Engineer: The surface this minibinder covers has a helix near the target's N-terminus and an exposed strand edge flanked by loops. The target is the Mss4-like protein of Trichosporon asahii var. asahii.

Its sequence is: MEGYSQADILAALQRQSAAPPPPAKQYKDLDQTDLHDGSENKVNTRKLYCPREGCRAVIVQPGTCELIEAKPDLLPREDGSPFAPTEGAYWVVRGGPMAFDNIGYSRAAPEPLHPDTPGNSDGAKHKFLICAECDLGPLGWAYDAPGGKGESYLAADRLKYSHP

The starting binder is: MSPFERYRKFFFKINGPFDEEVARLIVEAILEKYGIEGERRMDVYERKGEDSIEFYFEVEVGDLVYFFDLRYDLEENVVYLSVLIEEKEEQ

A model of the two together, with the target as the first chain:
């Protein structure tokens, strides 16, 4: 009975954008048993969302990324940024853009990352990660690699998290 | 900072047959969502599997290239779609 047209598809996309954002928790309100599966790899058990109140686009699904600890304060803050300096927790995403539900990449950054930044090597080119829906960022950084499958890193405190 | 590459996934349940014409309608709707107008060049590739039909679209508009991957699952009647938007590669 129902067909599909370009107008029908566009309307479905617009309804998704008009829906209220899902409820979400901040990183500071969660502990380790809330964040990951407790395995050696510390795989996320929650969806990770864009932190912007009116957005909440899904960045990655559960089971997509691994939590690591590293140096704090590794991401820039632009003027007017809602972000504090990053804490030392980061999600590693492998598999390139296809691992994300929603992600945007800045142009290649002209300045090198701090030498202690996870995944950094001499000569590595990197881009900053942003929300593809609303452009909020930087949420993290990503490295170029052959085939487009370089590692990406998301700051845990720059994301929001689904309810169980 | 401004984005110049984007990656998004979409999922559509469809009623009725999925073929290249339907795939093109989906691609055009996504382009419209991003406000893309004007002349475009579109290359299409099809791959049929036992349980799926897949279309790849490369769409060039100005300095950007859109890579669409649509895979229709014959058992679920769902189209899984991803789109990657990149700047055109230099020679």
């Amino acid at each position: 009975m129902e067909g599909y047209s370009q107008a029908d598809i566009l309307a479905a996309l617009q309804r998704q954008s008009a829906a209220p954002p899902p409820p979400a928790k901040q990183y500071k309100d969660l502990d380790q048993t809330d964040l990951h599966d407790g395995s050696e790899n510390k795989v996320n058990t929650r969806k990770l969302y864009c932190p912007r109140e009116g957005c909440r686009a899904v960045i990655v699904q559960p089971g997509t990324c691994e939590l690591i600890e590293a140096k704090p304060d590794l991401l820039p803050r632009e003027d007017g940024s809602p972000f504090a300096p990053t804490e030392g927790a980061y999600w590693v995403v492998r598999g390139g853009p296809m691992a994300f539900d929603n992600i945007g990449y800045s142009r290649a950054a002209p300045e090198p990352l701090h030498p202690d930044t996870p995944g950094n090597s001499d000569g590595a080119k990197h881009k900053f990660l942003i929300c593809a829906e609303c452009d909020l960022g930087p949420l993290g950084w990503a490295y170029d690699a052959p085939g487009g499958k370089g590692e990406s890193y998301l700051a845990a405190d720059r994301l929001k998290y689904s309810h169980p | 900072m401004s984005p110049f590459e984007r990656y998004r996934k979409f999922f559509f349940k469809i009623n009725g047959p999925f073929d290249e014409e339907v795939a093109r309608l989906i691609v055009e709707a996504i382009l419209e969502k991003y406000g893309i107008e004007g002349e475009r060049r579109m290359d299409v590739y099809e791959r049929k599997g036992e349980d799926s039909i897949e279309f790849y679209f490369e769409v060039e508009v100005g300095d950007l290239v859109y890579f669409f991957d649509l895979r229709y699952d014959l058992e679920e009647n769902v189209v899984y779609l991803s789109v990657l938007i990149e700047e055109k590669e230099e020679q």

Analyst: The binder's first strand pairs with the target's Asp101 to Tyr105, while its first helix lies against the target's helix. All structures and binding effects here, however plausible, are computed and not measured.

Engineer: What do the binder mutations Val22→Leu and Lys33→Phe do?

Analyst: Predicted affinity increases, making this the best design so far. Leu22 keeps valine's contact with target Tyr4. On the same helix, Lys33 only grazes target Leu10 and Ser17, whereas Phe33 rests against those, Leu13 and Gln14. Covering exposed leucines plausibly helps, though neither mutation is isolated.

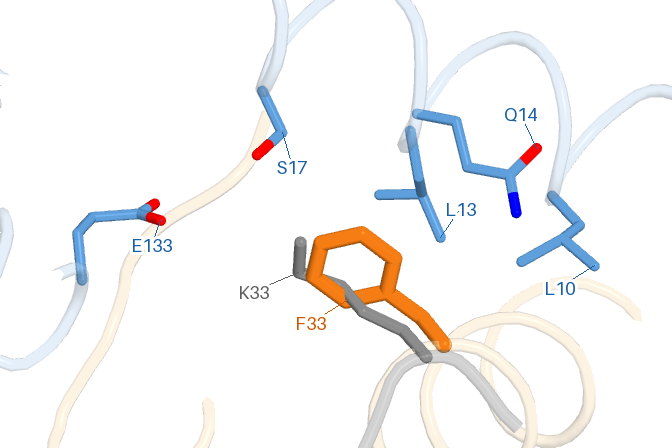
Lys33→Phe beside target Leu10, Leu13, Gln14 and Ser17, with the old side chain gray, the new one orange and target residues blue. Here and below, any dashes link polar atoms that lie close in one sampled model; the description keeps to bonds found in a majority of the models.

Engineer: And Tyr7→Glu with Lys9→Met, in the first strand?

Analyst: Computed binding goes down sharply, with no reliable pose. Tyr7 normally sits against target Pro97, Met98 and Phe100, and Lys9 lies by target Asp101. A carboxylate probably suits that nonpolar patch poorly, and methionine gives up a complementary charge.

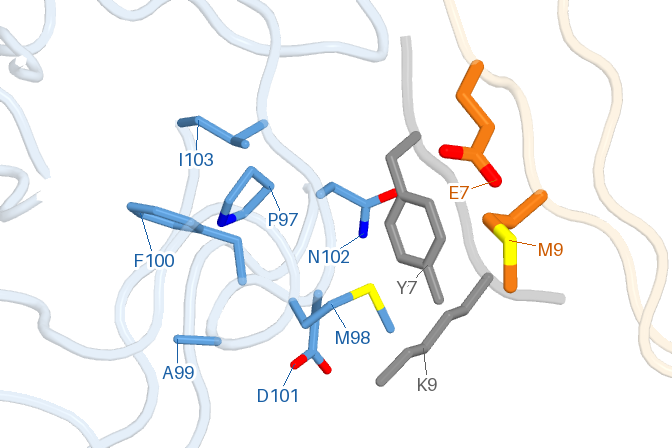
Tyr7→Glu and Lys9→Met with target Pro97 through Ile103.

Engineer: What about Leu25→Gln and Phe33→Leu?

Analyst: The pair comes out far behind in the prediction, and its placement is uncertain. Leucine may cover less of the target's helix than Phe33. Leu25 only skims target Tyr4, Gln6 and Ile9, but a polar replacement could also cost something.

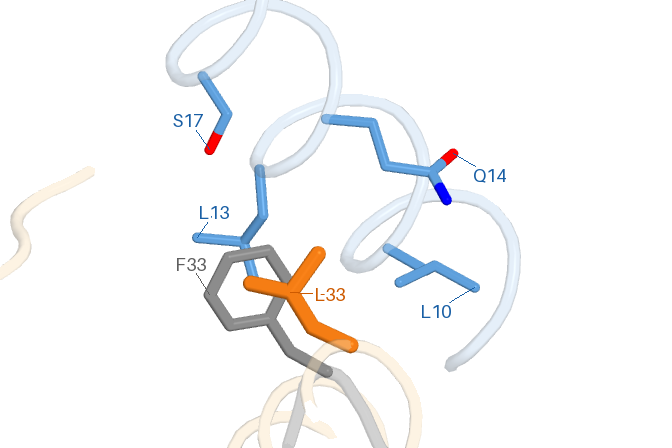
Phe33→Leu beside target Leu10, Leu13, Gln14 and Ser17.

Engineer: How does Ile30→Tyr fare in that helix?

Analyst: It is predicted to be deleterious. Ile30 meets target Leu13, which the larger tyrosine hardly reaches, and binder Tyr7 loses target Phe100. The ring may fit poorly and shift the interface.

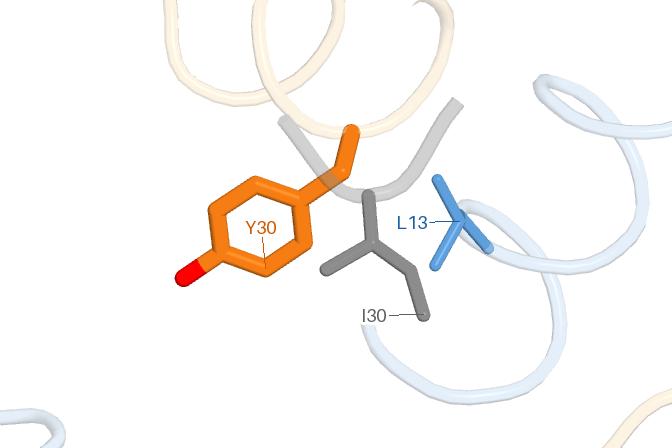
Ile30→Tyr beside target Leu13.

Engineer: And Phe12→Leu, in the first strand?

Analyst: Computed binding goes up, so Leu12 is carried forward. Phenylalanine touches target Ile9 and Leu13, while leucine keeps only Leu13. Binder Met1 regains target Ser106, but the contacts don't clearly explain the gain.

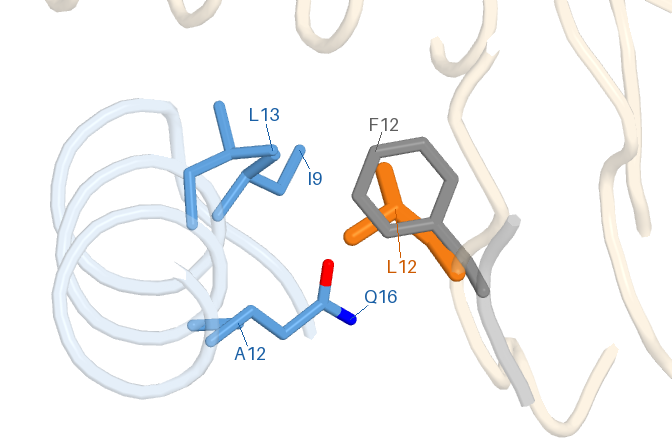
Phe12→Leu among target Ile9, Ala12, Leu13 and Gln16.

Engineer: What happens with two charge reversals, Glu5→Lys and Glu32→Lys?

Analyst: They are predicted to be neutral and are not kept. Position 5 loses its salt bridge to target Lys127 but retains backbone pairing with Tyr105. Position 32 loses its hydrogen bond to target Gln6 but stays against Leu10. Those side-chain bonds seem dispensable, perhaps because water competes for them.

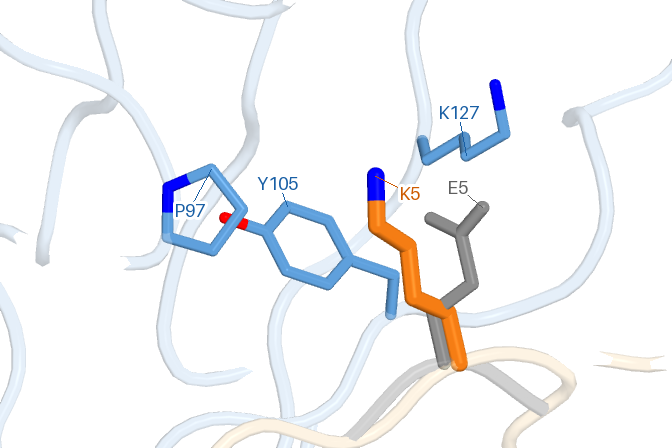
Glu5→Lys near target Pro97, Tyr105 and Lys127.

Engineer: What of Met1→Arg with Phe10→Val?

Analyst: Predicted affinity decreases steeply. The binder's terminal Met1 nestles against target Ser106, Phe128, Ile130 and Pro138, whereas arginine finds no stable contact. Strand residue Val10 meets target Leu13 more closely than phenylalanine does, but binder Phe4 loses its backbone bond to target Tyr105. Losing a nonpolar anchor may loosen the strand, though either mutation could contribute.

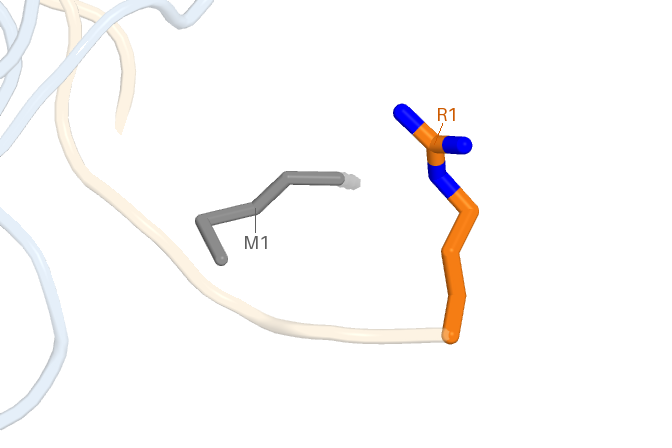
Met1→Arg, with the old binder laid onto the new pose and no target residue close enough to draw.

Engineer: How about Phe4→Ile, Tyr7→Arg and Leu22→Ala?

Analyst: This variant comes out behind in the prediction. Ile4, just before the strand, keeps target Tyr105 and Arg107 and adds Ser106 and Lys127. Ala22 still touches target Tyr4. Arg7 hydrogen-bonds to the backbone of target Pro97 and Phe100 but no longer packs against Phe100. The new bonds may not repay the lost nonpolar surface at 7 and 22.

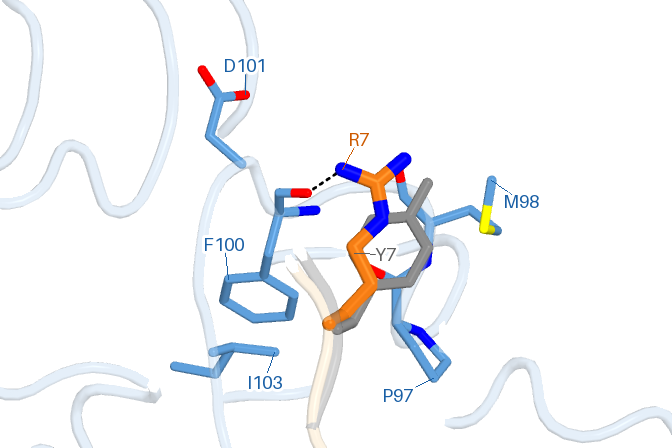
Tyr7→Arg with target Pro97, Met98, Phe100, Asp101 and Ile103.

Engineer: And Ser2→Arg, Leu12→Arg and Ile14→Thr?

Analyst: Computed binding falls a long way, leaving no dependable pose. Ser2 is peripheral, brushing target Ser106 and Arg107. Leu12 and the loop residue Ile14 cover target Leu13 and Tyr4, respectively, so making both polar likely weakens that packing.

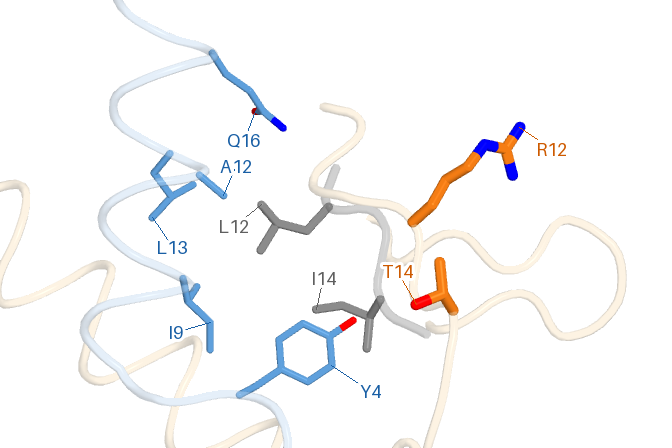
Leu12→Arg and Ile14→Thr, laid onto the earlier design's pose, near target Tyr4, Ile9, Ala12, Leu13 and Gln16.

Engineer: What does Ala29→Phe do?

Analyst: It is predicted to be strongly deleterious, and the complex cannot be placed with confidence. Ala29 sits against target Ile9 and Leu10 where the helices meet, probably leaving no room for a ring.

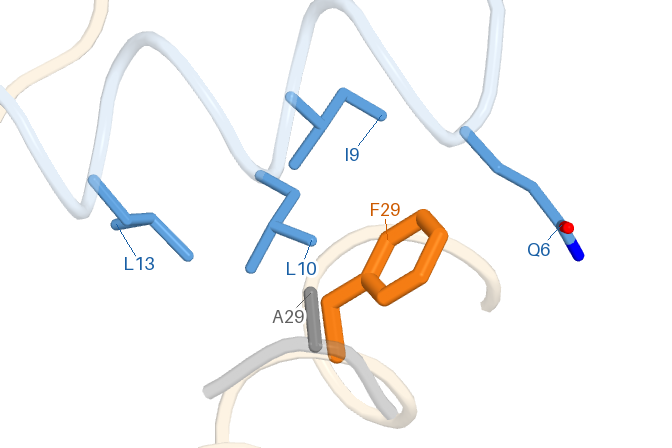
Ala29→Phe facing target Gln6, Ile9, Leu10 and Leu13.

Engineer: And Glu32→Pro, a turn further along?

Analyst: Predicted affinity decreases greatly, with no settled pose. The lysine variant tolerates losing Glu32's bond to target Gln6, so the likelier cause is proline, which lacks a backbone NH, distorting the helix beside target Leu10.

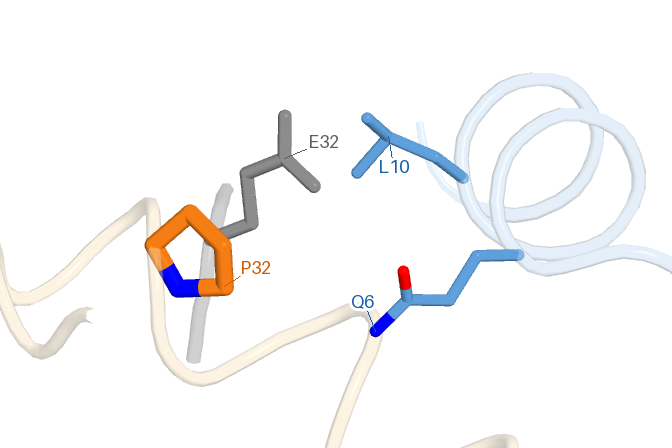
Glu32→Pro beside target Gln6 and Leu10.

Engineer: What about Ile30→Ser?

Analyst: It comes out behind in the prediction. Both residues only brush target Leu13 in this comparison, and binder Glu28 loses target Gln6. Since tyrosine also falls behind, isoleucine's size and nonpolar character may help seat the binder's helix.

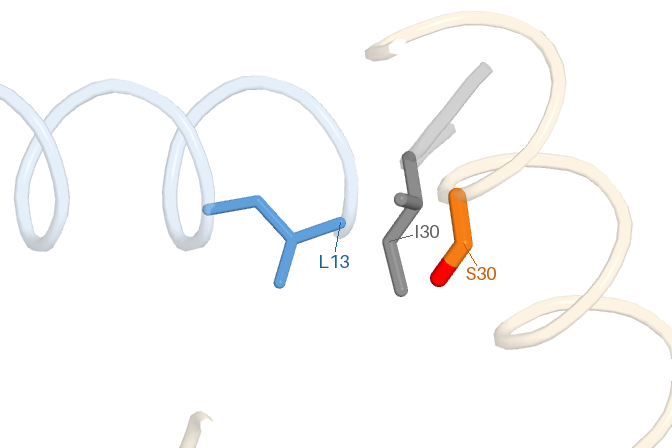
Ile30→Ser near target Leu13.

Engineer: How do Leu12→Ile, Lys13→Asn and Ala29→Tyr fare together?

Analyst: Computed binding goes down heavily, and no trustworthy pose emerges. Crowding of target Ile9 and Leu10 by Tyr29 would echo the phenylalanine result. Still, reshaping Leu12 against target Leu13 could matter, as could replacing Lys13, which grazes target Tyr4.

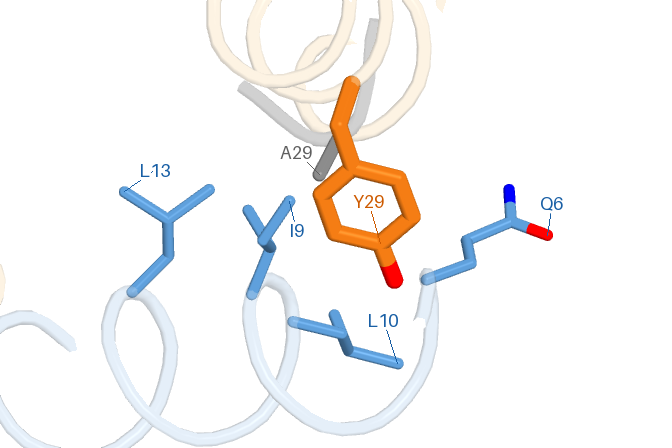
Ala29→Tyr facing target Gln6, Ile9, Leu10 and Leu13.

Engineer: And Phe11→Asp, Leu22→Phe and Phe33→Lys?

Analyst: They come out far behind in the prediction, without a credible arrangement. Lysine gives up the ring covering target Leu10 and Leu13. Asp11 might unsettle the strand where Phe11's backbone bonds to target Gln16, and Phe22 might crowd target Tyr4. The effects can't be separated.

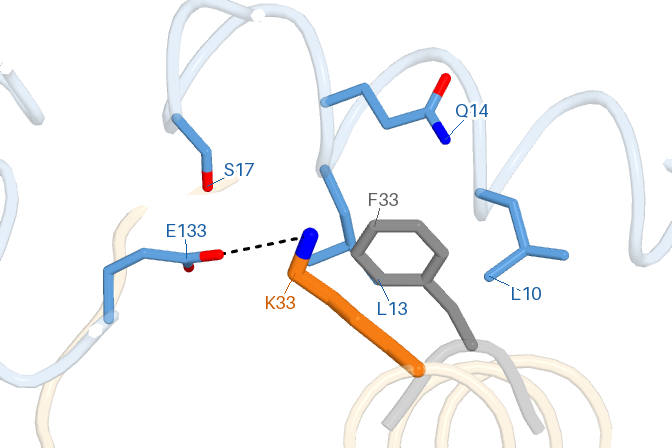
Phe33→Lys beside target Leu10, Leu13, Gln14 and Ser17.

Engineer: What does Ile14→Thr do alone?

Analyst: Predicted affinity decreases. Threonine scarcely reaches target Tyr4, which isoleucine lies against. Binder Leu12 and Lys13 pick up contact with that tyrosine, but Phe11 loses its bond to target Gln16. This loop position appears to need a larger nonpolar side chain.

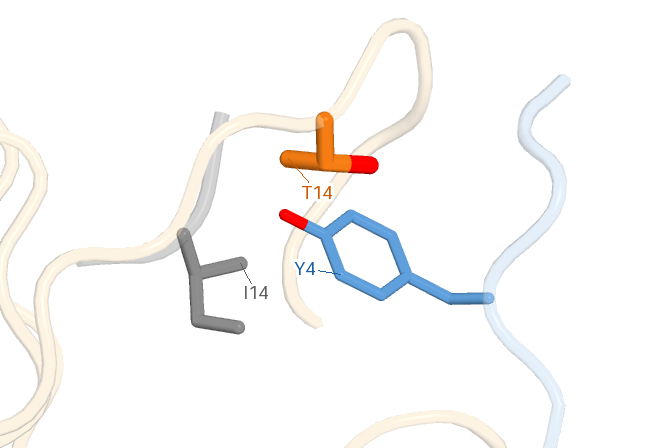
Ile14→Thr near target Tyr4, with the old binder laid onto the new pose.

Engineer: And Phe4→Val?

Analyst: It is predicted to be beneficial and becomes the best design so far. Valine preserves the backbone bond to target Tyr105 and the contact with Arg107, while binder Pro3 gains target Gly104. A β-branched residue may favor the extended shape needed for pairing.

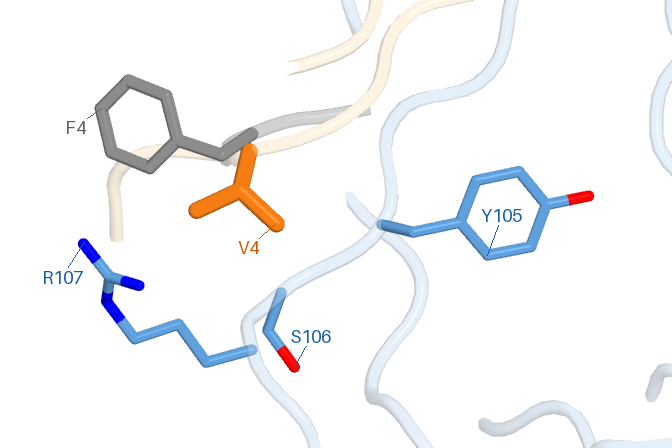
Phe4→Val beside target Tyr105, Ser106 and Arg107.

Engineer: What about Pro3→Asn, Glu5→Ile and Ile14→Met?

Analyst: Computed binding goes up, and these mutations are kept. Asn3 gives up proline's contacts with target Gly104, Tyr105, Ile130 and Asp135. Ile5 keeps the backbone bond to target Tyr105 and trades the Lys127 salt bridge for packing against Arg107. Met14 reaches target Ile9 as well as Tyr4.

The binder's N-terminus also rearranges: Met1 and Val4 meet target Pro97, Val4 loses its backbone pairing, and Ser2 bonds to target Lys127. Added nonpolar contact may help, but no mutation can be credited alone.

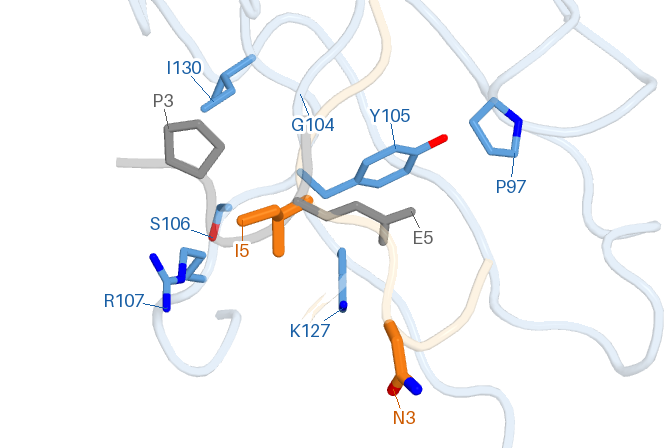
Glu5→Ile and Pro3→Asn near target Pro97, Gly104 to Arg107, Lys127 and Ile130.

Engineer: Which design is best overall?

Analyst: That last variant, which has a confidently modelled interface and comes out far ahead of the start in the prediction. It carries Pro3→Asn, Phe4→Val, Glu5→Ile, Phe12→Leu, Ile14→Met, Val22→Leu and Lys33→Phe.

Its sequence is: MSNVIRYRKFFLKMNGPFDEELARLIVEAILEFYGIEGERRMDVYERKGEDSIEFYFEVEVGDLVYFFDLRYDLEENVVYLSVLIEEKEEQ

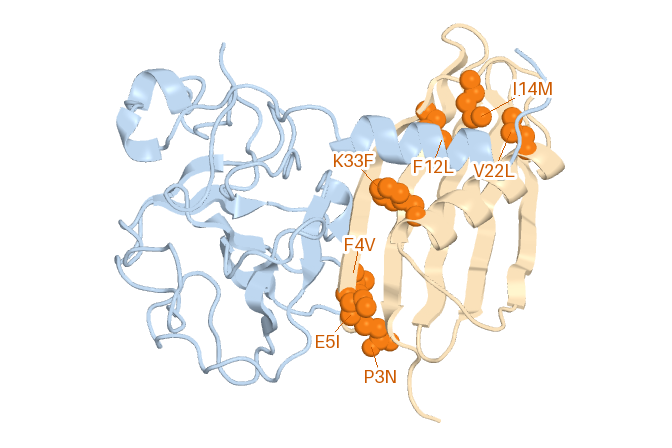
The whole final complex, target pale blue and binder pale orange, with side chains that differ from the start as orange spheres.

Engineer: So what does this target want from a binder?

Analyst: The predictions favor a strand whose positions 5, 7 and 9 pair with target Tyr105, Ile103 and Asp101, preceded by a compact Val4. The better designs keep Met1 and an aromatic Tyr7 by target Pro97. They also retain salt bridges from Arg6, Arg8 and Glu87 to target Asp135, Glu133 and Arg107, though these go untested.

Against the target's Tyr4, Ile9, Leu10 and Leu13, the predictions favor nonpolar side chains of fitting size: Leu12, Met14, Leu22, Ile30, a small Ala29 and a broad Phe33. They disfavor rings at 29 and 30, proline at 32, and small polar residues at 14 and 30. Charges at 1, 7, 12 and 33 also look best avoided, though that evidence comes only from combined mutations.